# Side-chain edits in a minibinder against a Kallipyga pyrophosphohydrolase

The target is a (deoxy)nucleoside triphosphate pyrophosphohydrolase from Kallipyga.

Target sequence: MVIDVVVAVFCDRPERPGRIFGTEKGYGPYKGYWEFPGGKVKPGESPEEALRREIREELDVDMEILGLYRKAVHDYPEYRVKLSLYWARPLGEMTLVEAGQGRWLTGEELDPSAWLEGTRPIIEELKEVMGKDSISPDSPLGENADPLQKH

Starting binder sequence: VSERFVSPEELDRLWEAHLAAVRSNGRELSPAEFERAQREFIAMMRRAAREAGRDPDDFIPHQ

The predicted pose of the binder on its target:
Amino acid sequence: MVIDVVVAVFCDRPERPGRIFGTEKGYGPYKGYWEFPGGKVKPGESPEEALRREIREELDVDMEILGLYRKAVHDYPEYRVKLSLYWARPLGEMTLVEAGQGRWLTGEELDPSAWLEGTRPIIEELKEVMGKDSISPDSPLGENADPLQKH
Amino acid sequence: VSERFVSPEELDRLWEAHLAAVRSNGRELSPAEFERAQREFIAMMRRAAREAGRDPDDFIPHQ
Repeated sequence: MVIDVVVAVFCDRPERPGRIFGTEKGYGPYKGYWEFPGGKVKPGESPEEALRREIREELDVDMEILGLYRKAVHDYPEYRVKLSLYWARPLGEMTLVEAGQGRWLTGEELDPSAWLEGTRPIIEELKEVMGKDSISPDSPLGENADPLQKH
Repeated sequence: VSERFVSPEELDRLWEAHLAAVRSNGRELSPAEFERAQREFIAMMRRAAREAGRDPDDFIPHQ
């Protein structure tokens, strides 16, 4: 069995994110685990339609989709998750509709073990990108010259 | 057709009951044992959903 999943990675600047938005599950066997907002693509939906529907349902907000960050595949014992992650910007205040919490997180605040199993490799990658400025590691701290060209 | 899903409160109750049974005598689970308990619980919930004619994907991690 394969499920197709789309998620939003809300960020301040996709080329050099300072913060990303995570949601913490509020109930069930994974209560306290983090994930990106999003969900399954339903039959007959485009990935964009699914993502906009899920974000309205979970966060009561519209968004600007900035582009594809990446795709990932994760195998659980009985099913495969095909994950598509999109950089996005919220077009208003986000209100978490279900139990749990939402937070803007820095790379230093990301703990891969606190995230759902299929998302952990992605969180590891984000920690490297966010904690390692797009400039050389020896460069002085400062803003990138062009954090987002489409602002 | 979306009727009869497990509420958040019922899911929590069933999960706590599963943990109590797995812990046996109240001992704490290792990280590996806890992850196994999560997987076993999900498999049980998926089986119950299929037997009830419900979508088994409502109970699984999507990430």

All structures and binding effects described here come from computation rather than measurement.

## 1. F41R

F41, in the binder's second helix, rests on target P29. The predicted interaction between the target and the F41R variant suffers greatly. Arginine still touches P29 and hydrogen-bonds to the target's G28 backbone, but the binder's first helix loses contacts with target Y27 and G28. A nonpolar ring probably suits this proline better than a charged chain. F41 is retained.

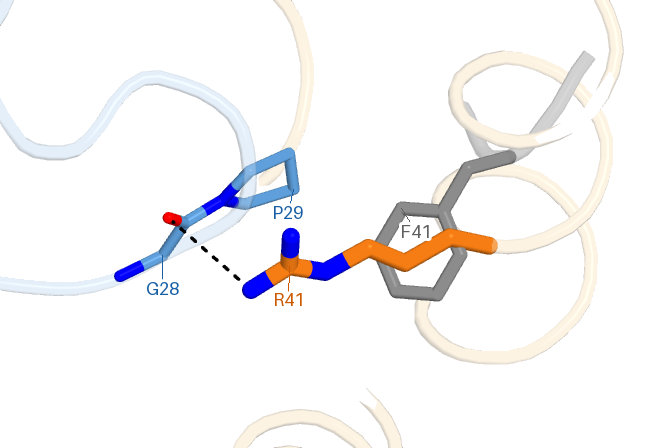
F41R beside target G28 and P29, with the old side chain gray, the new one orange and target residues blue. Each close-up shows one of several predicted models, with close polar atoms joined by dashes; the text goes by what most predictions agree on, which may be fewer bonds.

## 2. R39E + Q63A

R39, in the second helix, forms a salt bridge with target E117. The terminal Q63 lies against target V7 and L116, with hydrogen bonds to partners including E35 and T119. R39E + Q63A yields a binder predicted to grip about as firmly as the starting design. E39 touches target P77, A63 forms backbone hydrogen bonds with target G118 and T119, and binder H62 now hydrogen-bonds to target E35, perhaps compensating for the missing glutamine. Neither edit is kept.

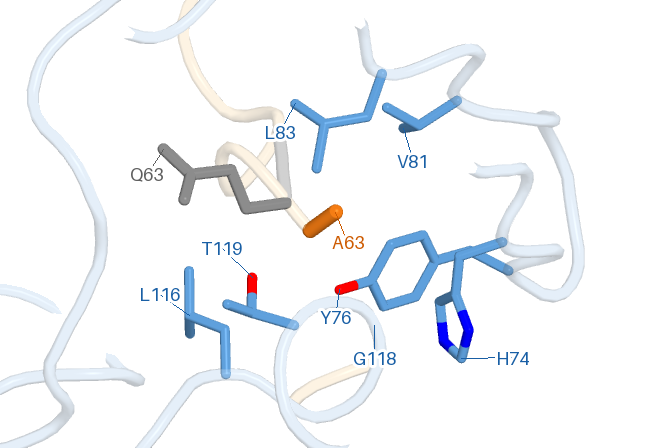
Q63A among target residues including Y76, L116, G118 and T119.

## 3. E35R + I60A

Binder E35, in the second helix, pairs with target R120 but lies near the like-charged E117. I60, in the tail, contacts target Y79. Predicted binding strength for the double variant seems higher than for the starting design. R35 only grazes E117, while A60 still meets Y79, now joined by binder P61. Relief of charge repulsion or a closer-fitting tail could be responsible; the two cannot be separated. This becomes the best design so far.

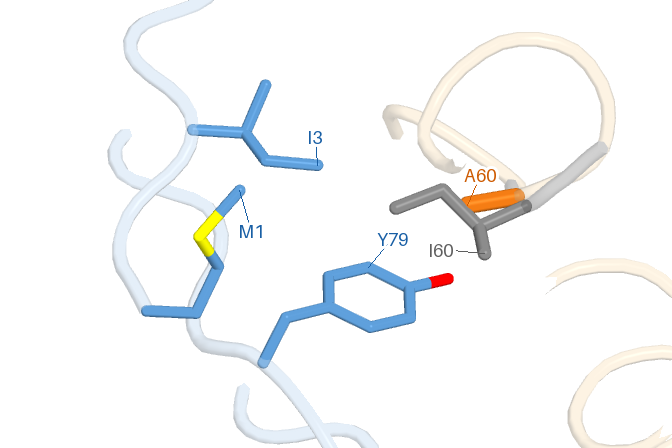
I60A near target M1, I3 and Y79.

## 4. R46K

R46, in the second helix, forms a salt bridge with target E78 and leans on Y79. The modelled interaction suffers heavily with R46K. Lysine preserves the bridge but loses Y79, and the tail's contacts shift. Charge alone therefore seems insufficient, and arginine's flat guanidinium group may matter beside the aromatic ring. R46 stays.

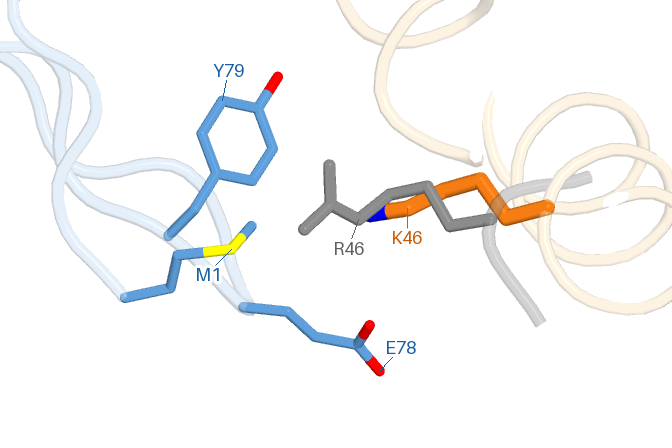
R46K with target M1, E78 and Y79.

## 5. D12Y

D12, in the first helix, touches target Y27 and hydrogen-bonds to the G28 backbone. D12Y yields a binder expected to grip far less firmly than the best design so far. Tyrosine finds no lasting partner, suggesting that a bulky ring cannot replace a short hydrogen-bond acceptor against this loop. The edit is dropped.

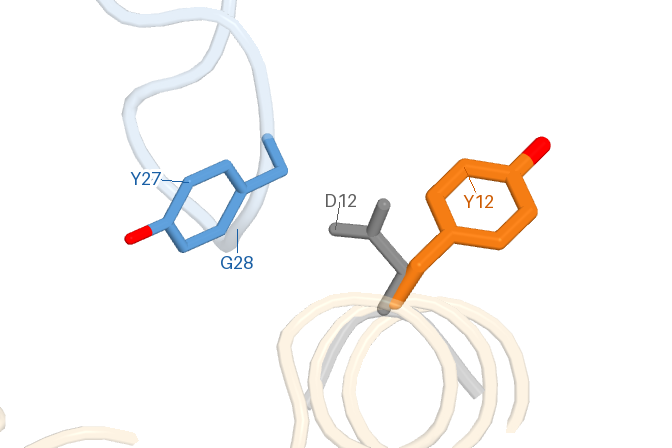
D12Y beside target Y27 and G28.

## 6. R39Y

In the best design so far, R39 touches target P77 and no longer bridges to E117. Computed binding strength for the R39Y variant seems higher. Tyrosine keeps P77, adds contacts with target Y76 and E117, and hydrogen-bonds to the latter. Its ring and hydroxyl plausibly serve both the nonpolar and the acidic parts of this patch. R39Y is carried forward alongside E35R + I60A.

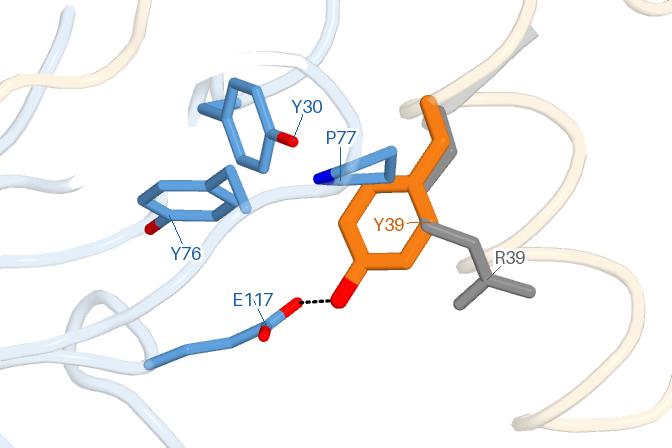
R39Y among target Y30, Y76, P77 and E117.

## 7. P8D + D12L

Binder P8 and D12 both meet target Y27 from the first helix, and D12 also bonds to the G28 backbone. The predicted interaction suffers severely in the double variant. Both replacements touch Y27, but the G28 hydrogen bond disappears, as does binder R4's salt bridge with target E98. Losing the G28 bond echoes D12Y, although P8D may share the responsibility. Both edits are discarded.

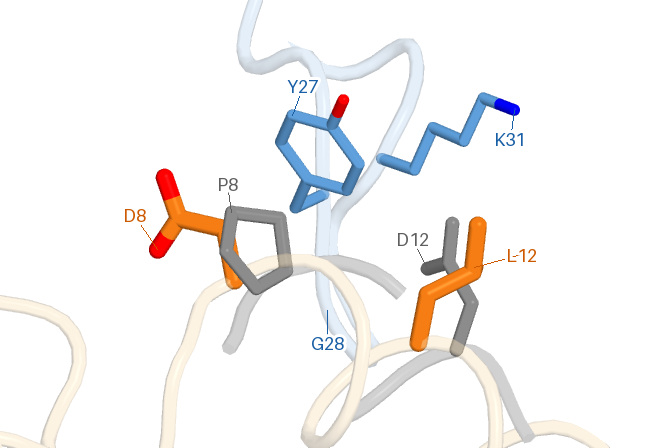
P8D + D12L near target Y27, G28 and K31.

## 8. P8K

This design edits only P8, which lies against target Y27. P8K yields a binder predicted to hold about as firmly as the best design so far. Lysine maintains that contact and adds a salt bridge with target E98. Such a pairing may contribute little if water competes for both charges. Proline remains.

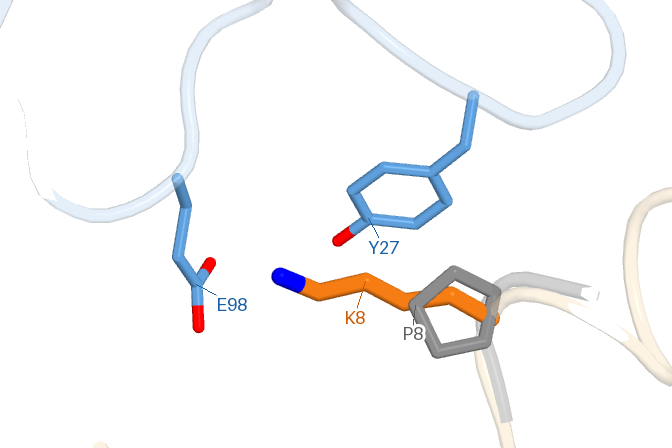
P8K with target Y27 and E98.

## 9. L11F + A60S

L11, in the first helix, covers target Y27 and G28, while A60 in the tail touches Y79. Expected binding strength for this variant seems level with the best design so far. F11 extends to target P29, and S60 keeps Y79. Both positions appear to allow some variation, at least in combination, and neither edit is adopted.

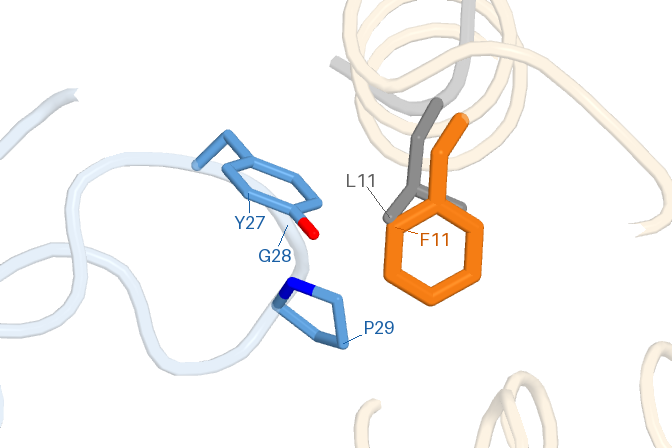
L11F against target Y27, G28 and P29.

## 10. S24A

S24, in the loop between the binder's helices, has no persistent target contact. The modelled interaction is essentially unaffected by S24A. Alanine also stays clear of the target, which probably explains the indifference. Serine is retained.

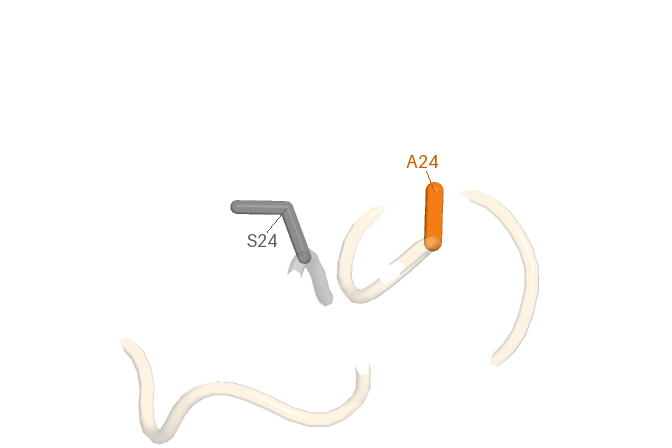
S24A, with no target residue near enough to draw.

## 11. F34L + F41D

In the binder's second helix, F34 brushes target Y33 and F41 rests on P29. F34L + F41D yields a binder predicted to grip less firmly than the best design so far. The replacements keep those same partners, and binder Q38 gains a hydrogen bond to Y33, but L11 loses target G28. As with F41R, a charge beside P29 may be unfavorable, though F34L could contribute. The pair is set aside.

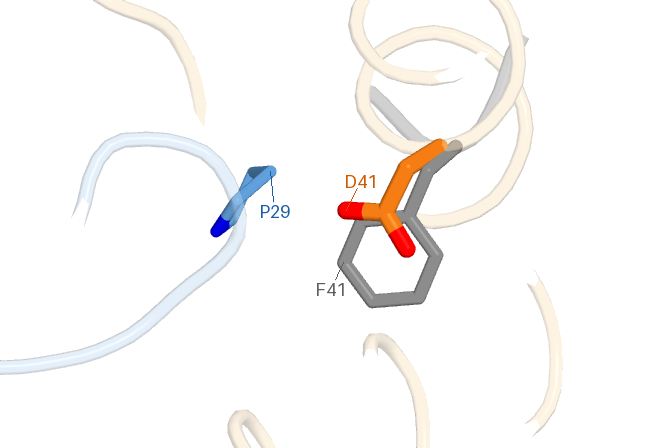
F41D beside target P29.

## 12. P61F

P61, in the tail, nestles among target Y30, Y76 and Y79, with a backbone hydrogen bond to Y79. Predicted binding strength for the P61F variant seems far lower than for the best design so far. Phenylalanine preserves the bond and trades close packing with Y79 for target L116. The contacts hardly explain so large a loss; proline's compact, rigid ring may shape the tail. P61 stays.

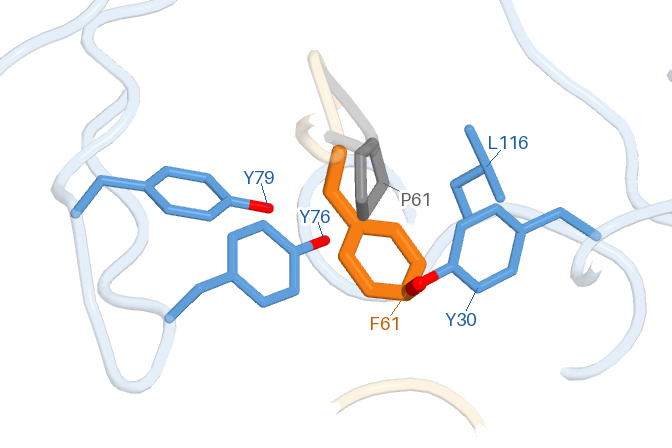
P61F among target Y30, Y76, Y79 and L116.

## 13. R4K + Q38N

R4, near the binder's N-terminus, hydrogen-bonds to target Y27 and pairs with E98. Q38, in the second helix, touches target Y30 and hydrogen-bonds to the P29 backbone. The computed interaction suffers sharply with these edits. K4 reproduces both of arginine's contacts, whereas N38 keeps Y30 but loses the P29 bond. The shorter amide is the likelier cause, although it is not tested alone. Neither edit is kept.

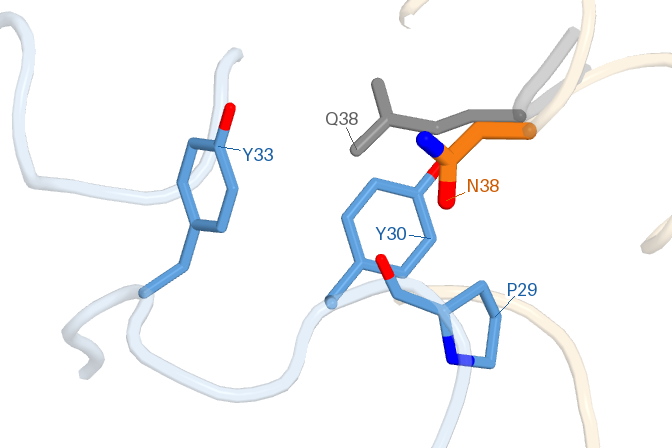
Q38N near target P29, Y30 and Y33.

## 14. E33G

Binder E33 sits in the second helix without a stable target partner. E33G yields a binder expected to grip about as firmly as the best design so far. Glycine makes no contact either, and its tendency to loosen helices has no evident effect here. The edit is not adopted.

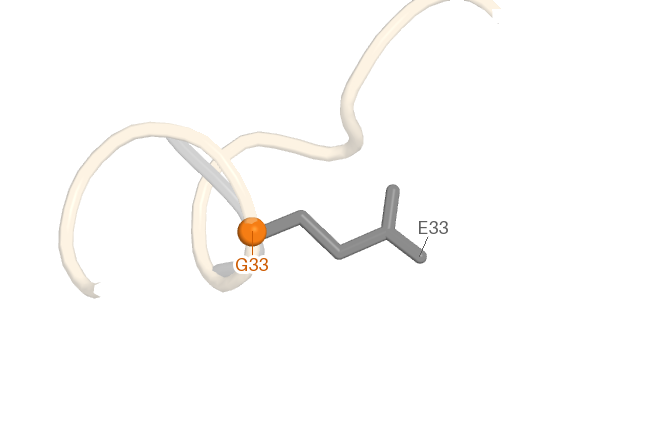
E33G, with no target residue within drawing range.

## 15. D57E + Q63E

In the tail, D57 touches target I3 and forms a salt bridge with K40. Q63 contacts target V7, L83, L116 and T119, and hydrogen-bonds to E35, F36 and Y76. Modelled binding strength for this variant seems lower than for the best design so far. E57 meets target M1 and I3, leaving K40 to binder D58, while E63 merely skims target G38. Repulsion from target E35 may displace the terminus, although the longer side chain at 57 could also disturb the tail. Both edits are dropped.

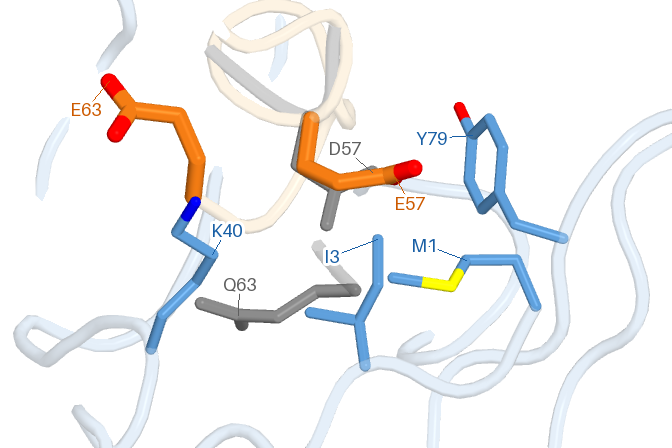
D57E + Q63E near target M1, I3, K40 and Y79, with the old binder overlaid on the new pose.

## 16. R4P

Binder R4 links the N-terminal segment to target Y27 and E98. The predicted interaction is largely unaffected by R4P. Proline makes neither contact, so both seem dispensable, which strengthens the suspicion that Q38N underlies the loss in design 13. Arginine remains.

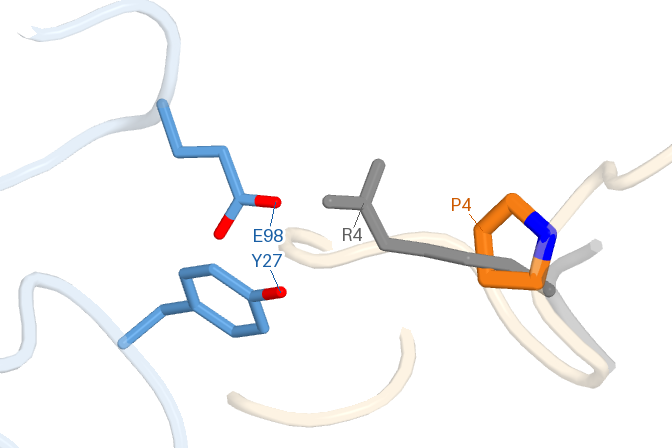
R4P with target Y27 and E98.

## 17. R35Y + Q63L

Binder R35 lies against target E117, and Q63 holds its hydrogen bonds to target E35, F36 and Y76. R35Y + Q63L yields a binder predicted to grip much less firmly than the best design so far. Y35 hydrogen-bonds to E117, but binder Y39 loses its packing there. L63 gives up glutamine's bonds and shifts toward target H74 and V81, while binder P61 loses its bond to target Y79. Since alanine at 63 is tolerated alongside R39E, leucine's bulk or competition between the tyrosines may matter more than the missing amide. Neither edit is retained.

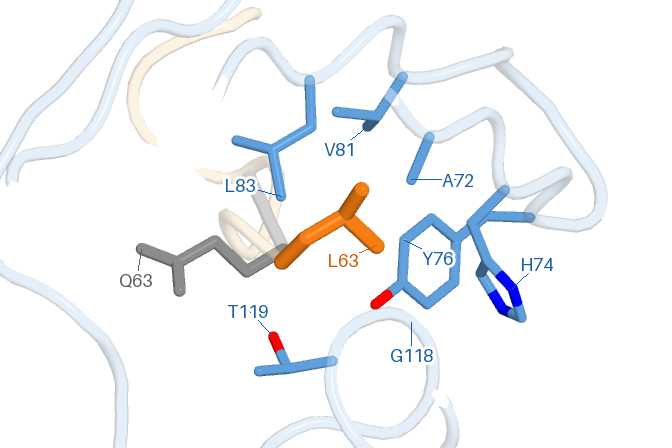
Q63L among target residues including H74, Y76, V81, L83 and T119.

## What the target asks of a binder

The best design overall carries E35R + R39Y + I60A. Its modelled interface is confident, and it is predicted to bind more strongly than the starting design.

Final binder sequence: VSERFVSPEELDRLWEAHLAAVRSNGRELSPAEFRRAQYEFIAMMRRAAREAGRDPDDFAPHQ

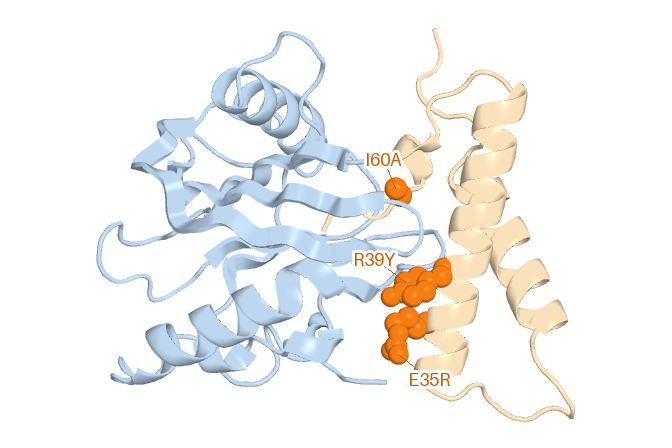
The final complex, with the target pale blue, the binder pale orange and side chains differing from the start shown as orange spheres.

At the target's Y27–Y30 loop, the predictions favor a short hydrogen-bond acceptor at binder position 12, a nonpolar ring at 41 and, less certainly, glutamine's reach at 38. Bulky replacements at 12 and charges at 41 are best avoided.

Around target Y76–Y79 and E117, they favor tyrosine at binder position 39 and arginine over lysine at 46. Arginine at 35 and alanine at 60 are supported only as a pair.

In the binder's tail, they favor proline over a large aromatic at 61, with aspartate at 57 facing target K40 and glutamine at 63 reaching target E35. Alanine can stand at 63 in one combination, whereas designs with glutamate or leucine there are predicted to bind less well. Binder positions 4, 8, 24 and 33 appear more permissive, and an extra salt bridge to target E98 brings no predicted gain.